Q: The target is NsrR, an HTH-type transcriptional repressor from Bacteroidota, possibly just one domain: MAKVVHISEAASLAVHSMALIAGSKEMLNVNQIADLTHASRNHLAKVMQTLVKNNYLESVRGPKGGFTLKGDAAGITLLEIYELIEGTLEHKYCGIGDQKCPFRTCVFGGLADRFSREFTNYLRNTTLSQLI

The starting binder is a nanobody: EVQLVESGGGLVQPGGSLTLSCAASGFTFSSYRMAWYRQAPGKKRELVAGIDTDGSTVYMDSVKGRFTISRDNAKNSVYLQMNSLRAEDTAVYYCAAAKGPGFIADYWGQGTLVTVSS

Co-folded model of the target and the binder:
Amino acid sequence: MAKVVHISEAASLAVHSMALIAGSKEMLNVNQIADLTHASRNHLAKVMQTLVKNNYLESVRGPKGGFTLKGDAAGITLLEIYELIEGTLEHKYCGIGDQKCPFRTCVFGGLADRFSREFTNYLRNTTLSQLI
Amino acid sequence: EVQLVESGGGLVQPGGSLTLSCAASGFTFSSYRMAWYRQAPGKKRELVAGIDTDGSTVYMDSVKGRFTISRDNAKNSVYLQMNSLRAEDTAVYYCAAAKGPGFIADYWGQGTLVTVSS
């Protein structure tokens, strides 16, 4: 069954970590971000590696190192971060399938479609700069 | 050779309007994200507006509702409509082409000066 709204732990960590880094006056390392998000260091480190590999973050090594944002926070949407982790959003709103619904009116009253669109629109219209 | 050529800058009074244009050549325009940056004297260059390949847009907070970015892939051009101009909008405006996240520029234009003063 397709989910109406899906946020994996990895996607949640990616968005939260990016927002924390964008809003912090001090450079944050993986330990500090793990403490703030209550995440395992191993899982967070994998998410951070993905963000660095894809040019969202720069990693600075050394005892005073951490992560900095690559690019302007005003130019980075939540949608592009989400889709980096989850892939492109597919709007499969009906659990029965698209082609043969036996009902004249959707049994969920169109709620699944509205929730999915509202979720996507929020992500598309929200930049990191709006969160900090 | 990649070229980004801005035009439309000038002197304008507060509350006035200007349209900046940027003509692009030397690359596949439709595959690039396009942006306008600005730099006031003594300040860092900052993103003003960006437009993705699918037409979706982002704006810095201080220009939302006043500025509109648009693109015309047939003319290899990007535009910035600037309305309700303020003194703090005075800067050199740069056209940029980007492939990466956050509209990080791969190519820059030479810039066009916008001066907002009474």

Where do they meet?

A: All structures and outcomes here are computed predictions rather than measurements. Numbering is sequential along each chain, with no antibody scheme. The site spans target helices and loops around N54 to Y56, K70 to E80, and R124 to Q130.

In the binder's CDR3, P101 rests against target N55 and Y56, F103 against G75, and I104 against K70 and G71. CDR1's R33 forms a salt bridge with target E80, CDR2's V58 touches target T127, and framework L47 makes a backbone hydrogen bond to target D72.

Q: In the first step, which way does binding move with P101F and F103S?

A: Sharply downward, by prediction. The binder no longer has a reliable placement, leaving CDR3's contacts with target N55, Y56 and G75 in doubt. Losing proline's rigidity or the aromatic ring at 103 could each be responsible. The starting design remains the running best.

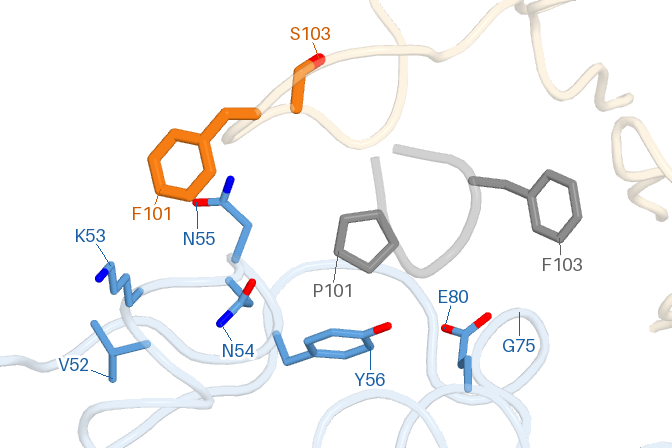
P101F and F103S overlaid on the earlier pose near target N55, Y56 and G75, with old side chains gray, new ones orange and target residues blue. The close-ups each come from a single predicted structure, whose polar contacts are dashed; the discussion ignores those that don't recur across predictions.

Q: Would R33K with I104L compromise the binder's hold?

A: Unlikely; the hold is predicted to tighten. K33 stays positive but gives up the salt bridge to target E80, while L104, a differently branched hydrophobe, keeps target K70 and leaves G71. These contacts don't explain the gain, and neither mutation can be credited alone. Both enter the running best.

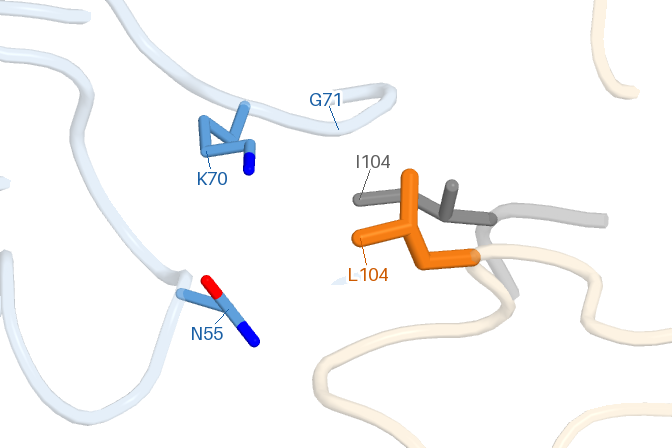
I104L beside target N55, K70 and G71.

Q: What is the expected outcome of P101S with L104Q?

A: Probably much diminished binding. P101 lies against target N55 and Y56, and L104 against K70, but this variant cannot be placed with confidence. Polar replacements may be poor partners for an aromatic ring and lysine's hydrocarbon stem.

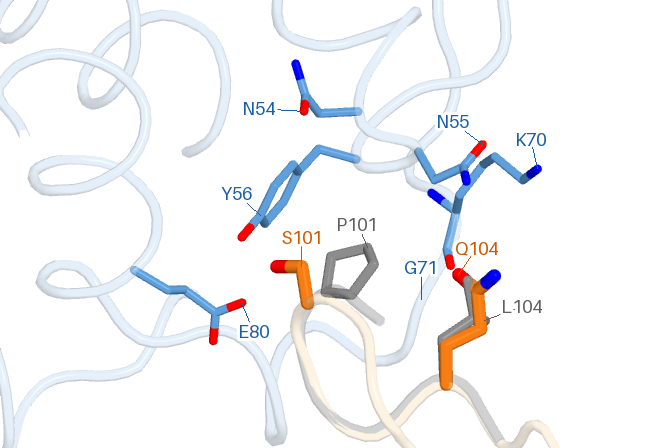
P101S and L104Q overlaid on the earlier pose near target N55, Y56 and K70.

Q: Do S56D and V58I in CDR2 make it bind better?

A: No, it is predicted to bind far worse. Binder S56 touches target R124, and V58 touches T127; with both replaced, no dependable arrangement emerges. Aspartate could in principle pair with arginine, but its charge or isoleucine's extra bulk may fit badly here.

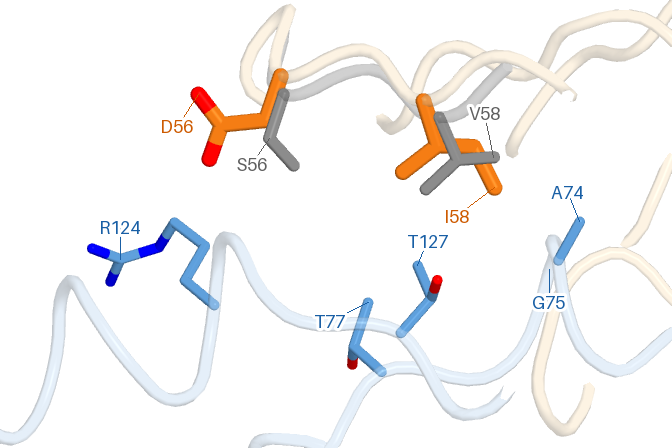
S56D and V58I near target T77, R124 and T127.

Q: Does the variant with S56Y and P101L bind less or more avidly than the running best?

A: Far less avidly, as modelled. Binder Y56 keeps the contact with target R124 and adds a hydrogen bond to it, and K33 gains a salt bridge to target E80. However, L101 retains only target Y56, losing N55. Removing proline may cost more than the new bonds repay.

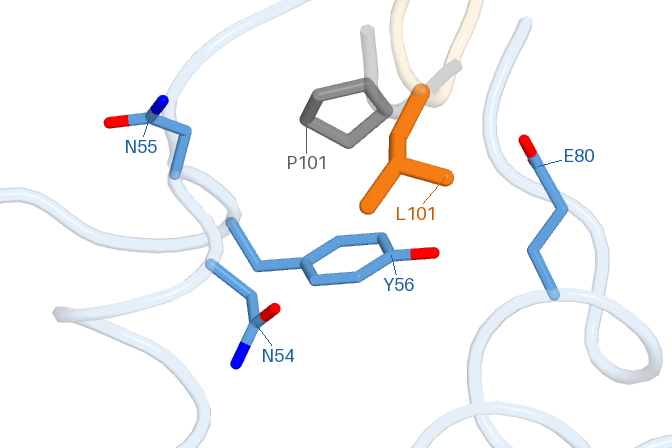
P101L beside target N55, Y56 and E80.

Q: Weaker or stronger with G102K and F103L?

A: Much weaker, by prediction, with no trustworthy binding geometry. In the running best, G102 makes a backbone hydrogen bond to target E80, and F103 covers target G75. Glycine may permit a turn that lysine resists, and a flat ring may cover the target's glycine better than leucine does.

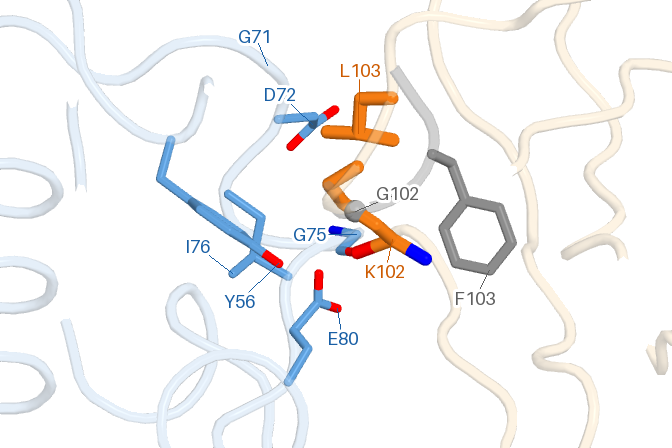
G102K and F103L near target D72, G75 and E80.

Q: In which direction do P101H and F103Q shift binding?

A: Downward: predicted binding deteriorates greatly. The binder finds no convincing position, so the contacts of 101 with target N55 and Y56, and of 103 with G75, become uncertain. Both mutations put polar groups where nonpolar rings meet the target, and burying such groups without partners may be costly.

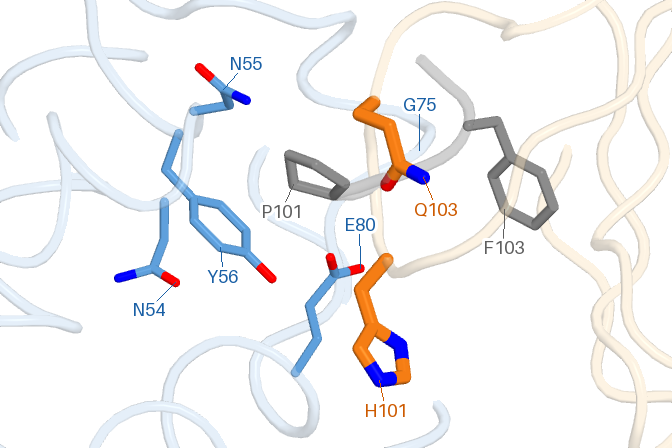
P101H and F103Q overlaid on the earlier pose near target N55, Y56 and G75.

Q: Would D54Q with S56Y loosen the binder's grip?

A: Unlikely; the grip is expected to tighten, and both mutations join the running best. In CDR2, D54 only grazes target R124, and Q54 has no lasting contact. Binder Y56 lies against R124, as serine does. Its ring may offer arginine a broader surface, though the mutations aren't separated. This also points to P101L as the likelier problem in the earlier step with S56Y.

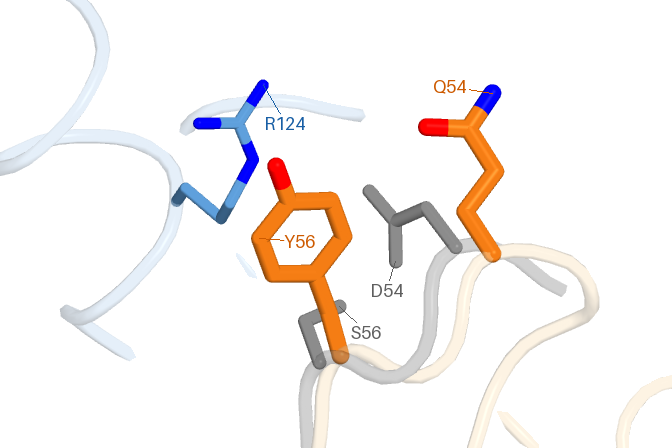
D54Q and S56Y beside target R124.

Q: What outcome is expected from Y56D with P101W?

A: Probably a large loss of binding. Binder Y56's ring against target R124 and P101's fit against target N55 and Y56 both go, and the modelled complex is unreliable. Tryptophan may be too bulky for the space proline occupies, while aspartate offers arginine much less surface.

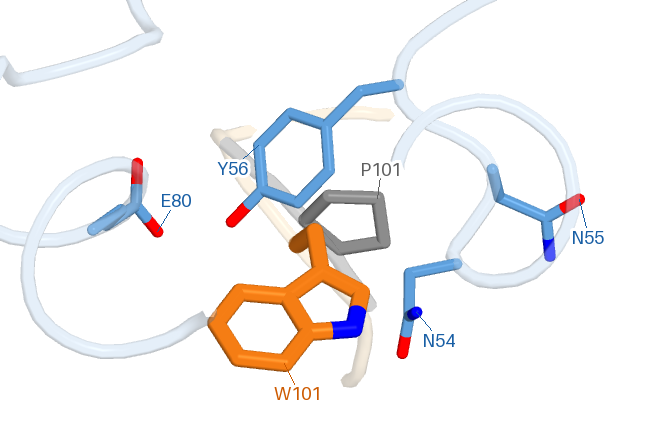
P101W near target N54, N55, Y56 and E80.

Q: Does the binder do better with Y56Q and P101V?

A: No, its predicted binding is far worse. Q56 still meets target R124, and V101 still meets target N55 and Y56, so the contacts alone don't explain the drop. Valine is close to proline in size but doesn't constrain the backbone as proline does, which may matter for the loop's shape.

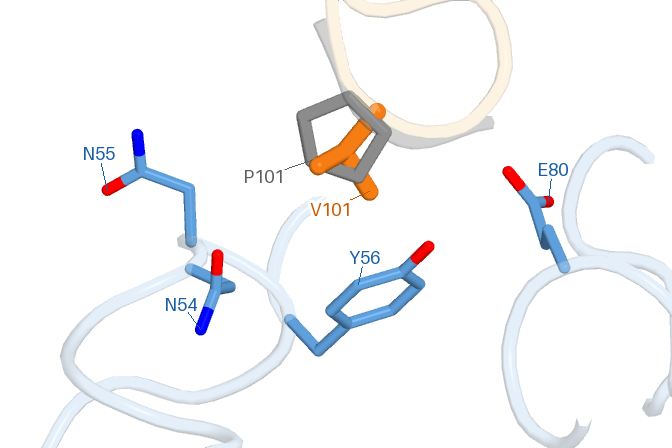
P101V beside target N55, Y56 and E80.

Q: With Y56Q and P101Y, does it bind less or more avidly?

A: Much less avidly, by prediction. Q56 stays on target R124, but Y101 keeps only target Y56, losing N55. Elsewhere, binder K33 gains the salt bridge to target E80 while L104 leaves target K70, suggesting that the larger ring shifts CDR3.

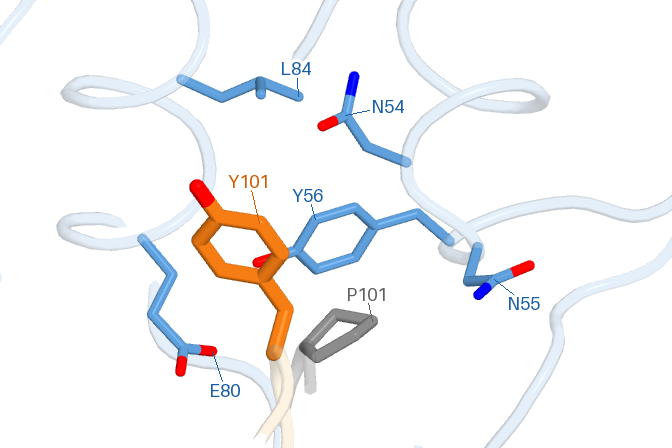
P101Y near target N55, Y56, E80 and L84.

Q: Weaker or stronger with V58I and P101Y?

A: Far weaker, as computed. With V58 on target T127 and P101 on target N55 and Y56 both enlarged, the binder has no clear placement. Binder Y56 is untouched in this step, so keeping that tyrosine apparently cannot offset these mutations.

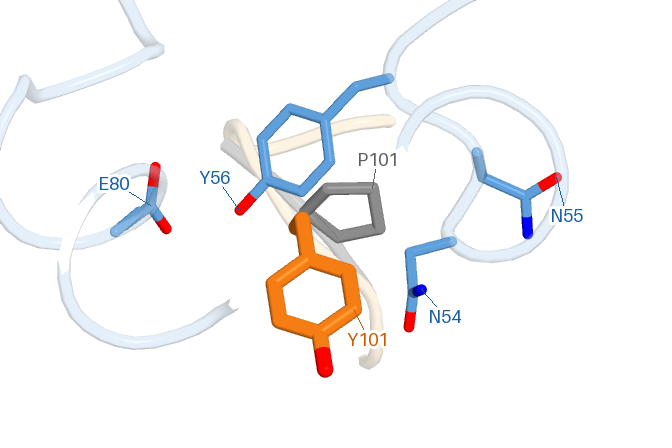
P101Y near target N54, N55, Y56 and E80.

Q: Which way does binding go with Y56E and P101D?

A: Steeply downward in the prediction, and the binding geometry is uncertain. Glutamate might attract target R124, but it lacks the ring that lies there. Aspartate replaces proline's nonpolar contact with target N55 and Y56 with a charge that nearby target E80 may repel.

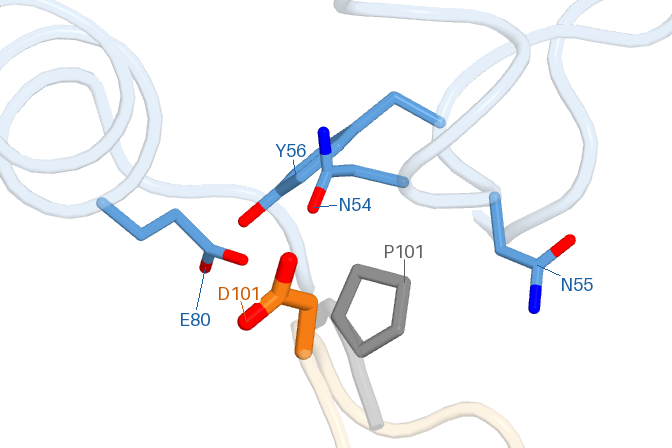
P101D overlaid on the earlier pose near target N55, Y56 and E80.

Q: Would Y56D with P101M compromise the hold?

A: Yes, it is predicted to suffer badly. D56 turns the contact with target R124 into a salt bridge, K33 forms another with target E80, and M101 reaches target Y56, E80 and L84. Yet 101 loses target N55, and binder V58 comes off target T127. Salt bridges near solvent often yield little, so they may not repay the lost packing.

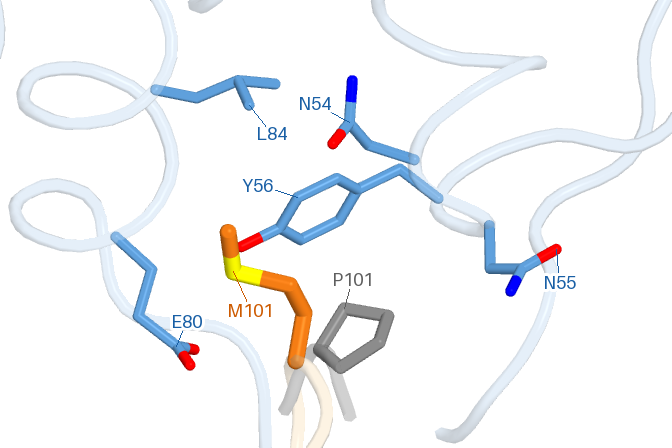
P101M beside target N55, Y56, E80 and L84.

Q: What is the expected result of K33R with Y56G?

A: Probably greatly diminished binding. R33 restores the salt bridge to target E80, where K33 has no stable contact, but G56 has no side chain to lay against target R124. With P101 intact, this suggests that the ring at 56 matters, though arginine at 33 could share the blame.

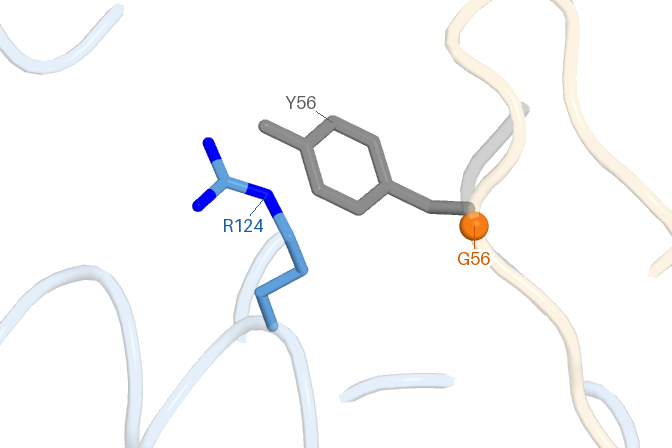
Y56G beside target R124.

Q: Which design is best overall?

A: The one carrying R33K, D54Q, S56Y and I104L: EVQLVESGGGLVQPGGSLTLSCAASGFTFSSYKMAWYRQAPGKKRELVAGIDTQGYTVYMDSVKGRFTISRDNAKNSVYLQMNSLRAEDTAVYYCAAAKGPGFLADYWGQGTLVTVSS

It is predicted to bind far better than the start, with moderate confidence in the modelled interface.

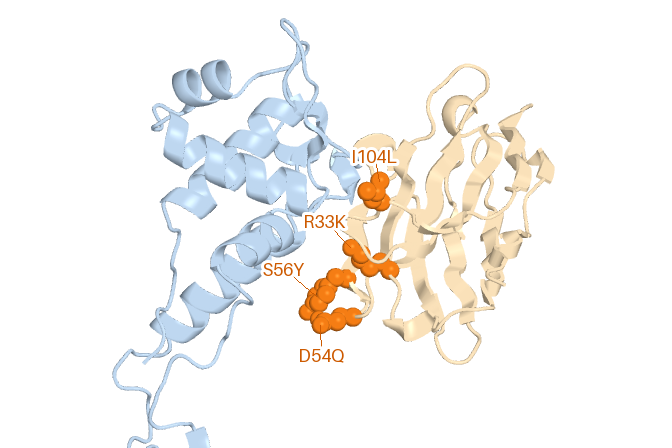
The final complex, with the target pale blue, the binder pale orange and side chains that differ from the start as orange spheres.

Q: What does this target want from a binder?

A: The predictions favor a CDR3 with proline at 101 against target N55 and Y56, glycine at 102 bonding through its backbone to E80, an aromatic ring at 103 over G75, and leucine at 104 along K70. In CDR2 they favor tyrosine at 56 against target R124 and compact valine at 58 against T127. Framework L47, never varied, holds target D72 and A74, while K33 and Q54 make no lasting contact.

They disfavor replacing P101: every variant that does so fares far worse, although each carries a second mutation. The same caveat applies to removing the ring at 103, enlarging 58 or 102, and putting an acid or glycine at 56. Keeping the loop's shape and packing appears to count for more than adding salt bridges.